The target is the bacterial 5'-nucleotidase SurE.

Target sequence: MNILISNDDGIYAAGVRALAEALSDTEHRITVVCPDRERSATGHALTLQEPLRVDQIEGVYPSNIEAWACSGTPSDTVKLALDALLSDRPDLVLSGINRGANLGTDVLYSGTVSAAMEGVLEGVPSIAFSLTSFAHLDFSAAANFAKKMVNMIATYPLEEAILLNVNIPAIPESDICGAVVTRLGIRRYKDLFEKRIDPRGKTYYWLSGVVVEEEAEADTDIQAIRDNYVTITPLKYDLTLATAIPFMNTWTEKLTTLTGS

Starting nanobody sequence: QVQLQESGGGLVQPGGSLRLSCAASGLINVDAEYSWYRQAPGKERELVATTSGFGSINQYADSVKGRFTISRDNAKNTVSLQMNSLKPEDTAVYYCNLYYQVFARDLDYWGQGTQVTVSS

The predicted pose of the binder on its target:
Amino acid sequence: MNILISNDDGIYAAGVRALAEALSDTEHRITVVCPDRERSATGHALTLQEPLRVDQIEGVYPSNIEAWACSGTPSDTVKLALDALLSDRPDLVLSGINRGANLGTDVLYSGTVSAAMEGVLEGVPSIAFSLTSFAHLDFSAAANFAKKMVNMIATYPLEEAILLNVNIPAIPESDICGAVVTRLGIRRYKDLFEKRIDPRGKTYYWLSGVVVEEEAEADTDIQAIRDNYVTITPLKYDLTLATAIPFMNTWTEKLTTLTGS
Amino acid sequence: QVQLQESGGGLVQPGGSLRLSCAASGLINVDAEYSWYRQAPGKERELVATTSGFGSINQYADSVKGRFTISRDNAKNTVSLQMNSLKPEDTAVYYCNLYYQVFARDLDYWGQGTQVTVSS
């Protein structure tokens, strides 16, 4: 397969280098295109008011892997790669392996997930991989799991372009209980803003927040990570709540009804 | 803001023990990750031990496995590092690190460091 690899931690990050290395000795053709520096918490942002720049990177990745650094967001990077840099359309887009988890409702803010979703928007199946530790820099077990998933997709192709959001516990491989398919949990926050006054007497705010500790339902990614499972959550870009459409049609009937007499 | 304060460093003979402690103040997520790092003179900072934010399994550098034990007390917002069978190569400044996420934003905080010296 032709595989595009990106991330939000940047072209030099240990996670993406481990992923590329694990795939370098396979039959797959690998191209790495990443932001030139860490771009965490950008969501699905695009750069519209300044140009994007790319530089080919040498001496960092195995010689059979083409690598590029991009000046934009993770979403910019994948969009530019798909539209302008790659000569052949990839069969699979990978994002990661991220230094830190991407779980539950936090997915909405994730550059890692957003980079993978760009592949899905262009009709390419995509996987976002995250290691659930910031301090633990040994990505070898997570990279091995990612390689297994890539080979599974090569053998059992998906019928449609979906995003698989994958979180891998940062624990010894022998302690991982297995892999499970989950839905997204909810990460709730309280005490979101710290109000401050600057020297001129103007109010400003720091975004902070504390996760509200609640029991997560057993089938969520949040609970499954706590239970030492690799989590696989299939995602789509279509945010339509289809089950609400019939109810909302009763509104439009009332809103379009004219009163006559 | 979160603030971290290490304690428990000092001078100890080879084979001895020390217990480092790190107290965190401020609002702390229950799934925060606590880590101990160390930096010897002329060397890069290296990870020593991490307590998982999502589970109960701790991680250790190979050089300290079996000798060091990390533990946390969420009720007191503290993390400790029990260091046994100390060797001269364990001499370093030890730093407490706390990491957590808010809306997928990575936030990490560092203590000031505490000196550990292992010599006869």
């Amino acid at each position: 397969m032709n595989i595009l690899i990106s991330n939000d931690d940047g072209i030099y990050a240990a996670g993406v280098r481990a992923l590329a290395e694990a795939l370098s000795d396979t039959e797959h053709r690998i191209t790495v295109v990443c932001p030139d520096r860490e771009r965490s918490a950008t969501g699905h942002a695009l750069t519209l008011q300044e140009p994007l720049r790319v530089d080919q990177i040498e001496g960092v990745y195995p010689s059979n892997i083409e690598a590029w650094a991009c000046s934009g967001t993770p979403s910019d990077t994948v969009k530019l790669a798909l539209d302008a840099l790659l000569s052949d359309r990839p069969d699979l887009v990978l994002s990661g392996i991220n230094r830190g988890a991407n779980l539950g409702t936090d997915v909405l803010y994730s550059g890692t997930v957003s980079a993978a979703m760009e592949g899905v928007l262009e009709g390419v199946p995509s996987i976002a991989f995250s290691l659930t530790s910031f301090a633990h820099l040994d990505f070898s077990a997570a990279a091995n799991f990612a390689k297994k998933m890539v080979n599974m997709i090569a053998t059992y192709p998906l019928e449609e372009a979906i995003l698989l959001n994958v979180n891998i516990p940062a624990i010894p491989e022998s302690d991982i209980c297995g892999a499970v398919v989950t839905r997204l949990g909810i990460r709730r926050y309280k005490d979101l803003f710290e109000k401050r006054i600057d020297p001129r007497g103007k109010t400003y705010y720091w975004l902070s927040g504390v996760v509200v500790e609640e029991e997560a339902e057993a089938d969520t990614d949040i609970q499954a990570i706590r239970d030492n499972y690799v989590t696989i959550t299939p995602l789509k870009y279509d945010l339509t709540l289809a089950t609400a459409i019939p109810f909302m049609n009763t509104w439009t009937e009332k809103l379009t009804t004219l009163t006559g007499s | 803001q979160v603030q971290l304060q290490e304690s428990g460093g000092g001078l100890v003979q080879p084979g001895g023990s020390l217990r480092l402690s790190c107290a965190a103040s401020g609002l702390i997520n229950v799934d925060a990750e606590y880590s101990w790092y160390r930096q010897a003179p002329g060397k890069e900072r290296e990870l020593v031990a991490t307590t998982s934010g999502f589970g109960s399994i701790n991680q250790y550098a190979d050089s300290v496995k079996g000798r060091f034990t990390i533990s946390r007390d969420n009720a007191k917002n503290t993390v400790s590092l029990q260091m046994n069978s100390l060797k001269p190569e364990d001499t370093a400044v030890y730093y407490c690190n706390l990491y957590y996420q808010v809306f997928a934003r990575d936030l990490d905080y560092w203590g000031q460091g505490t000196q550990v010296t292992v010599s006869s």

All structures and binding effects here were computed rather than measured, and they may be mistaken.

## Variant 1: CDR1 and CDR3

Following I28T/Y99R/D106L, predicted affinity stayed about level with that of the starting design, which remained the running best. Binder position 28 only brushed the target before and after. In CDR3, the new arginine and leucine both rested against target F134, as their predecessors had.

D106L removed a negative charge from beside target E38, but Y99R brought a positive one close to the target's own R99. Trading one repulsion for another may explain the lack of change.

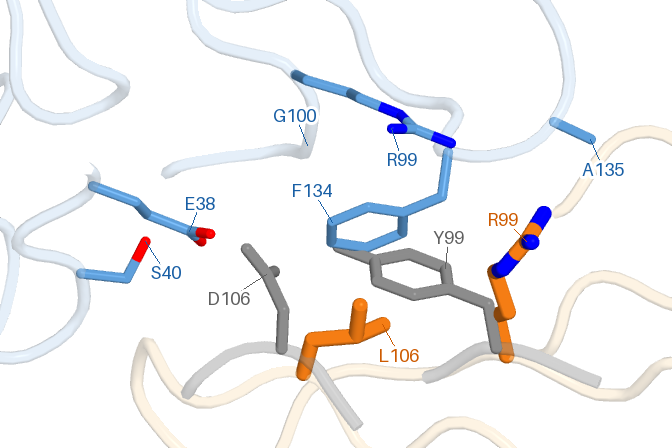
Y99R and D106L near target E38, R99 and F134, with old side chains in gray, new ones in orange and target residues in blue. Dashes in these pictures mark polar contacts in a single prediction; the text counts only contacts that most of the models share.

## Variant 2: CDR2 and position 99

In the F54Y/I57V/Y99L variant, predicted recognition of the target was far poorer. The binder's new Y54 stayed against target L103, T132 and I225, gave up target A101 and hydrogen-bonded to target R187. The smaller side chains at binder positions 57 and 99 kept their partners. These modest shifts do not explain so large a drop.

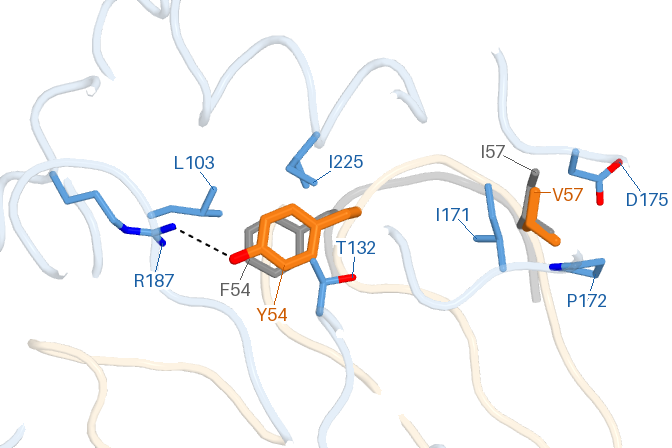
F54Y and I57V among target L103, T132, I171, D175, R187 and I225.

## Variant 3: Positions 54, 102 and 103

Once F54V/V102K/F103W was introduced, the nanobody became a far weaker predicted binder. It could not be placed reliably on the target, so its new contacts are unknown.

In the running best, binder F54 lay on a largely hydrophobic patch, while V102 and F103 both met target Y189. Shrinking the first, charging the second or enlarging the third could each have spoiled the fit.

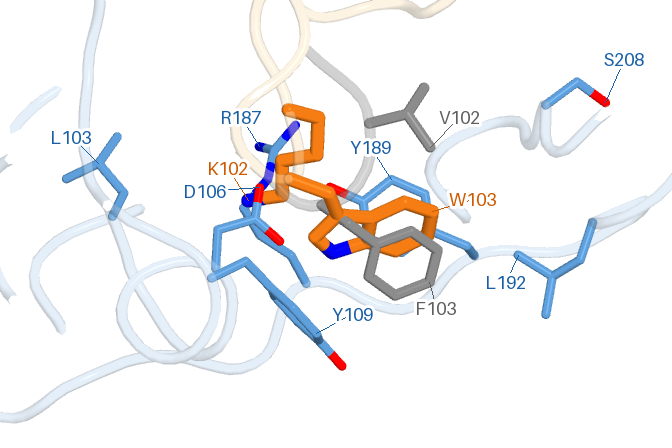
F103W and V102K, laid onto the earlier design's pose, near target Y109, R187, Y189 and L192.

## Variant 4: An edit in each CDR

The binder with L27Y/I57Y/Y99M was predicted to be a hit comparable to the running best, and the edits were not kept. Binder Y27 stayed on target V210 and exchanged target D191 for K190. Likewise, binder Y57 stayed on target I171 and exchanged target D175 for P172. Methionine took over the tyrosine's contact with target F134, suggesting that binder position 99 does not need a ring.

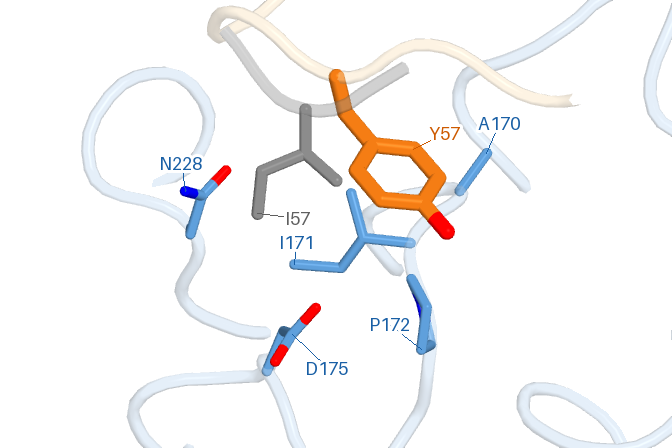
I57Y beside target I171, P172 and D175.

## Variant 5: Positions 35, 99 and 103

In the S35A/Y99K/F103G variant, the binder's modelled hold on the target was far weaker. Binder F103 had nestled among target Y109, Y189, L192 and L207, with a backbone hydrogen bond to Y189. Glycine kept none of this. Binder position 99 also let go of target F134, and position 35 lost a faint touch on target A135.

Replacing a well-surrounded ring with flexible glycine was probably costly, though the other edits may have contributed.

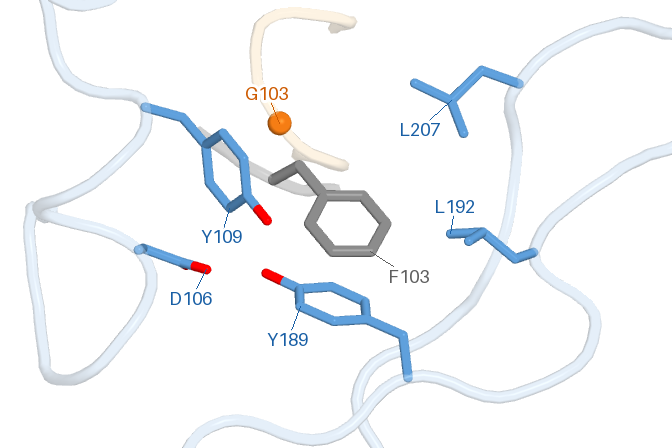
F103G with target Y109, Y189, L192 and L207.

## Variant 6: Polar residues in CDR1 and CDR2

The binder bearing N29S/E33G/Q59E was predicted to underperform the running best by a wide margin, and no dependable binding arrangement emerged. Before the edits, binder N29 had hydrogen-bonded to the backbone of target V211. Binder E33 had bonded to target S133 and the backbone of F134 and A135, whereas binder Q59 only skimmed the surface.

Glycine cannot replace the glutamate's bonds, and serine may be too short to stand in for asparagine, so lost polar anchoring is a plausible cause.

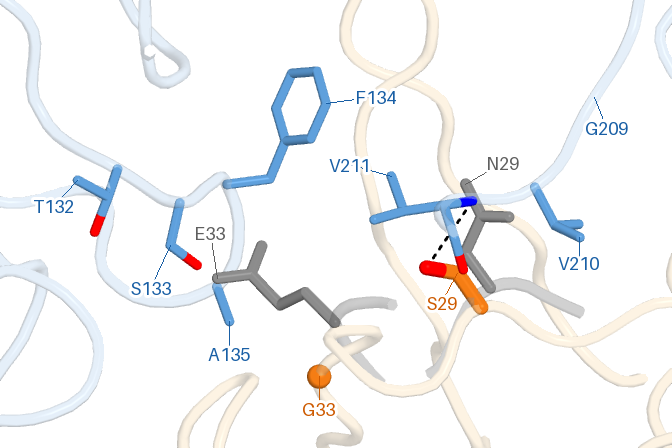
N29S and E33G with target S133, F134, A135, V210 and V211.

## Variant 7: Adding hydroxyls

Following G55T/F103Y, predicted affinity increased, and this variant became the running best. In CDR2, G55 had hardly reached the target, but threonine leaned on target I171 and hydrogen-bonded to target N228. In CDR3, tyrosine kept the phenylalanine's neighbours and its backbone bond to target Y189.

Threonine's methyl and hydroxyl suit a site of mixed polarity, making it the more visible source of the gain, although neither edit was tried alone.

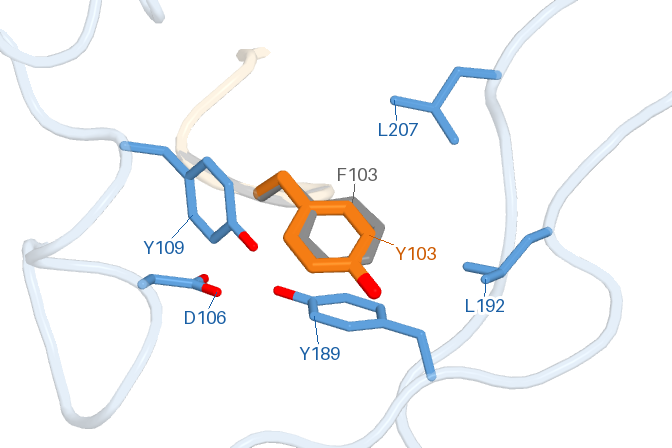
F103Y among target Y109, Y189, L192 and L207.

## Variant 8: Valines in CDR3

In the Q101V/Y103V variant, computed recognition of the target was poorer. Binder Q101 had hydrogen-bonded to the backbone of target A101, which a valine side chain cannot do. Binder V103 still touched target Y109 and Y189 and kept its backbone bond, but no longer reached target L192 or L207. Both the lost amide and the shorter reach may have mattered.

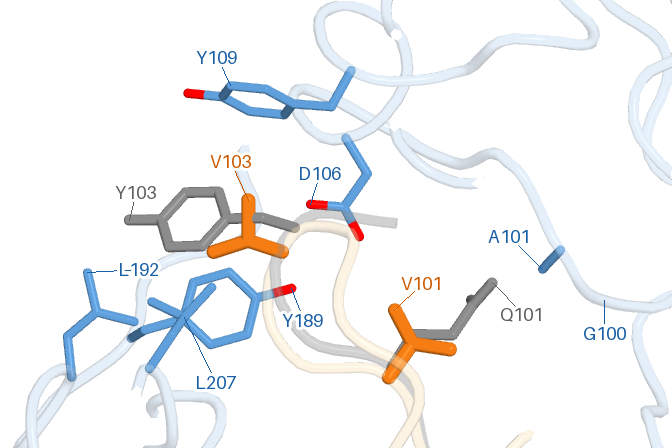
Y103V and Q101V near target A101, Y109, Y189, L192 and L207.

## Variant 9: Positions 30, 57 and 100

Once V30P/I57Y/Y100Q was introduced, the nanobody became a tighter predicted binder and took over as the running best. Binder P30 touched target V211 as well as E213. Binder Y57 lay along target I171, P172 and D175 and hydrogen-bonded to D175, something isoleucine's side chain could not offer. Binder position 100 had little contact before and nothing lasting afterwards.

I57Y had also appeared in variant 4, without that bond or a predicted gain, so its value may depend on the surrounding residues.

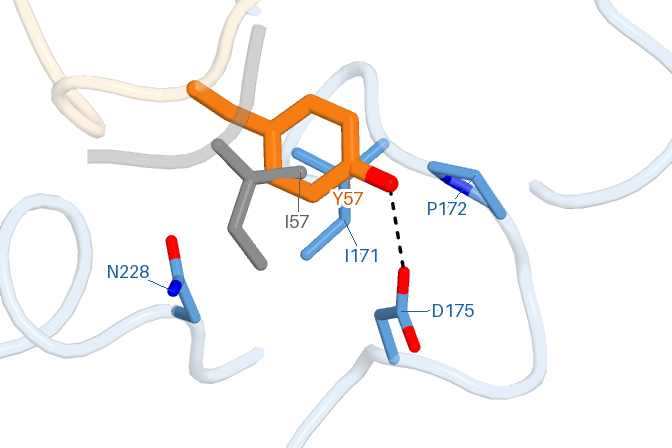
I57Y with target I171, P172, D175 and N228.

## Variant 10: Positions 52 and 103

With S52N/Y103R, the binder was a comparable hit in the predictions, so the running best stood. Binder R103 lost target L192 and L207 but stayed against target Y109 and Y189, adding a hydrogen bond to Y109 and a salt bridge to target D191. Binder N52 bonded to the backbone of target T132, while binder P30 lost its contacts.

Arginine is long and has a flat tip that can lie against rings, and the new polar bonds may have offset the lost packing.

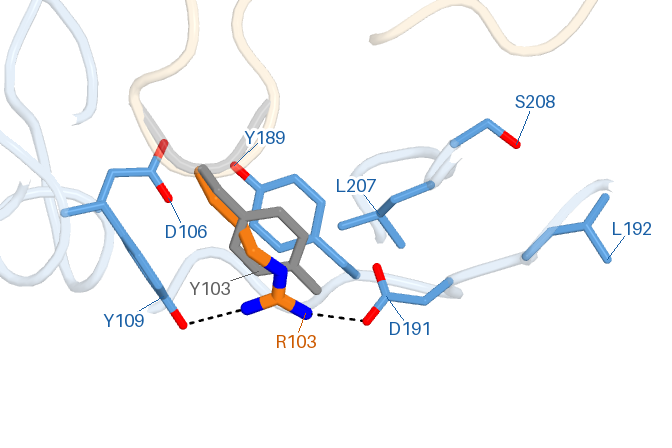
Y103R among target Y109, Y189, D191, L192 and L207.

## Variant 11: CDR1 and position 102

In the L27A/N29I/V102N variant, the binder's predicted hold was weaker. Binder L27 had covered target D191, G209 and V210, whereas alanine only grazed V210. Binder I29 remained against target V210 and V211 but lacked the asparagine's bond to the V211 backbone.

Binder N102 exchanged contact with target Y189 for hydrogen bonds to the backbone of target S208 and G209. These apparently did not make up for the losses.

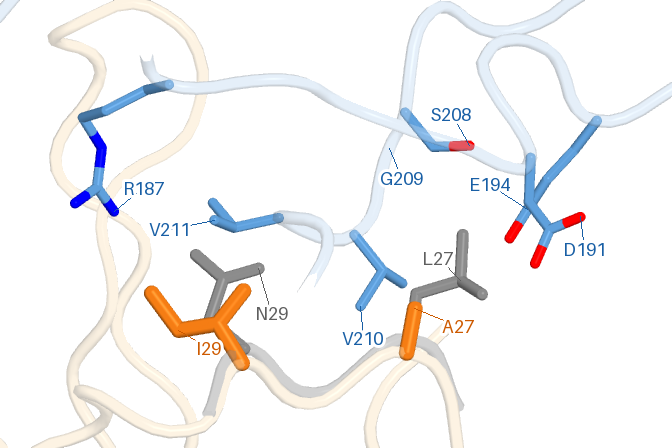
N29I and L27A beside target D191, G209, V210 and V211.

## Variant 12: Position 54 and the CDR3 charges

The binder bearing F54L/Y99D/D106R was predicted to outperform the running best, and replaced it. Binder L54 kept target L103 and I225 and traded target A101 for T132, so an aliphatic side chain could serve on this patch. Binder D99 and R106 both stayed against target F134, now joined by binder Q101.

D106R removed an acid from near target D9 and E38, though it placed a positive charge near target R99. The new charge arrangement may be better overall, but the contacts do not single out a responsible edit.

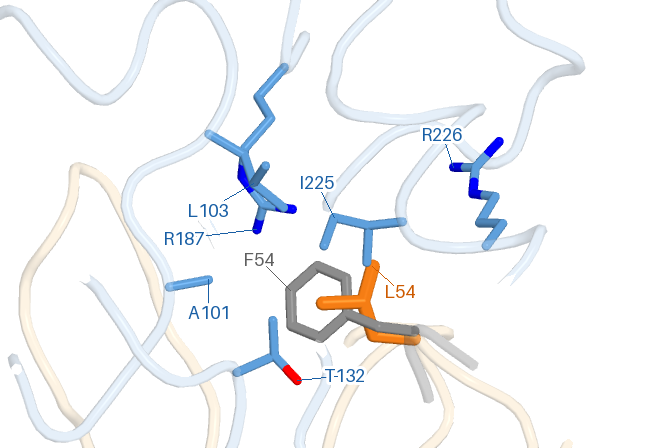
F54L among target A101, L103, T132 and I225.

## Variant 13: Positions 29, 55 and 59

Following N29W/T55E/Q59T, predicted affinity fell sharply from that of the running best. Binder W29 spread over target G209, V210 and V211 but lost the bond to the V211 backbone. Binder Q59 had by now formed hydrogen bonds to target H136 and the A170 backbone, and the shorter threonine made neither.

Binder E55 gained contacts, including bonds to target T132 and the A170 backbone. However, it put a charge against nonpolar target P169, I171 and I225, where shedding water could be costly.

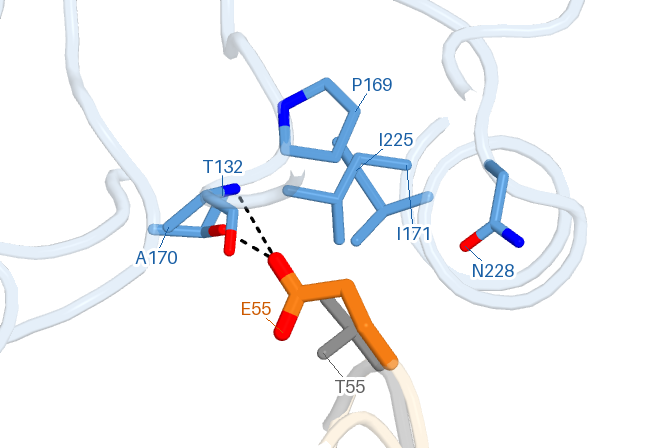
T55E near target T132, P169, A170, I171 and I225.

## Variant 14: Positions 55, 57 and 106

In the T55S/Y57S/R106G variant, modelled recognition was far poorer. Without threonine's methyl, binder S55 only brushed target I171 and its surroundings. Binder S57 kept target I171 but lost P172 and D175, hydrogen bond included, and binder G106 scarcely reached target F134. The unedited binder L54 also slipped off target L103 and T132, suggesting that the smaller side chains loosened CDR2 more widely.

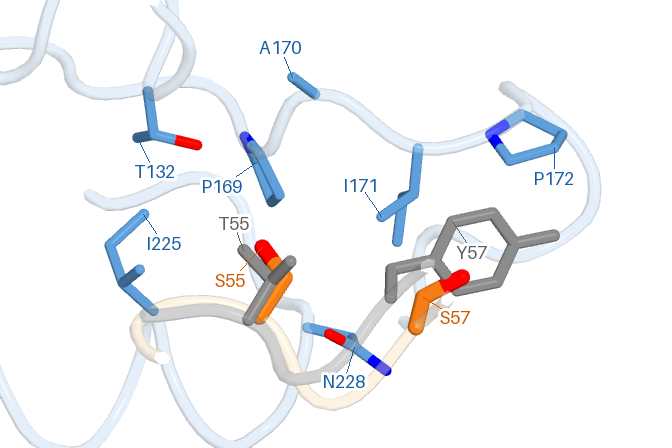
T55S and Y57S near target T132, I171, P172 and N228.

## Variant 15: Positions 31 and 54

Once D31Q/L54T was introduced, the nanobody was expected to bind more weakly. Binder D31 had formed a salt bridge with target R187, whereas neutral glutamine touched target V211 and hydrogen-bonded to target E213. Binder T54 left target L103 and T132 and made only glancing contact with I225 and R226. The lost charge pair, the reduced hydrophobic cover or both could account for the decline.

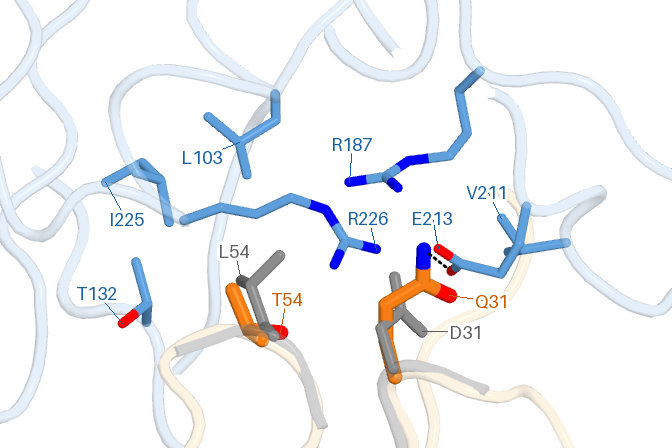
L54T and D31Q with target L103, T132, R187, E213 and I225.

## Variant 16: Positions 54, 57 and 99

The binder bearing L54I/Y57I/D99S underperformed the running best in the predictions. Binder I54 held on to target I225 but not L103 or T132. Isoleucine matches leucine in size but branches nearer the backbone, so shape seems to matter here. Binder I57 lost target P172 and the hydrogen bond to target D175, while binder S99 still met target F134. The contacts point towards CDR2 without isolating either edit there.

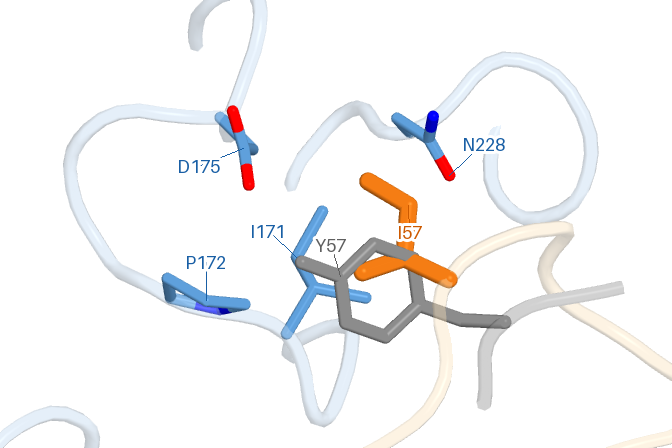
Y57I beside target I171, P172 and D175.

## What SurE wants from a binder

The overall best was variant 12, which carried G55T/F103Y, V30P/I57Y/Y100Q and F54L/Y99D/D106R. It had a confidently modelled interface and was predicted to bind far better than the starting design.

Final sequence: QVQLQESGGGLVQPGGSLRLSCAASGLINPDAEYSWYRQAPGKERELVATTSGLTSYNQYADSVKGRFTISRDNAKNTVSLQMNSLKPEDTAVYYCNLDQQVYARRLDYWGQGTQVTVSS

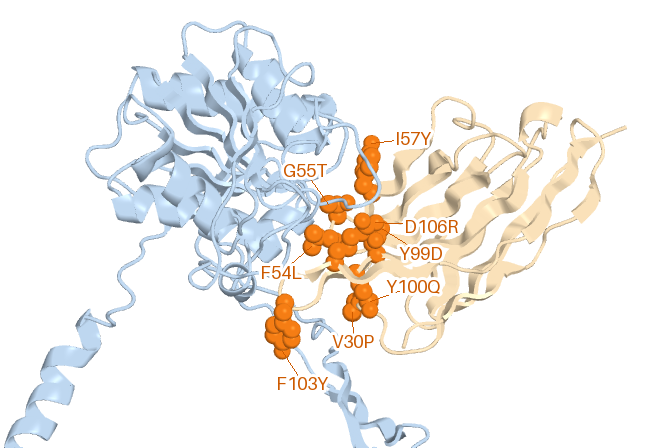
The whole final complex, with the target in pale blue, the binder in pale orange and side chains that differ from the start as orange spheres.

Because edits always came in groups, the preferences at single positions are inferences. In CDR1, the predictions favor keeping the binder's polar anchors: N29 for the target's V211 backbone, D31 for target R187, and E33 for the target loop from S133 to A135. Binder L27 and P30 supply nonpolar contact alongside them.

In CDR2, they favor leucine or phenylalanine at 54 to span target L103 and I225, and threonine at 55 against target I171. Tyrosine at 57 can reach target P172 and D175, and glutamine at 59 can bond to target H136.

In CDR3, they favor glutamine at 101 for the target's A101 backbone, valine at 102 against target Y189, and tyrosine or phenylalanine at 103 among target Y109, Y189, L192 and L207. Arginine was also tolerated at 103. Binder positions 99 and 106 accepted varied chemistry next to target F134, although touching it did not ensure a good result.

The predictions argue against very small side chains at binder positions 33, 57 and 103, valine, threonine or isoleucine at 54, and giving up the polar anchors for extra bulk.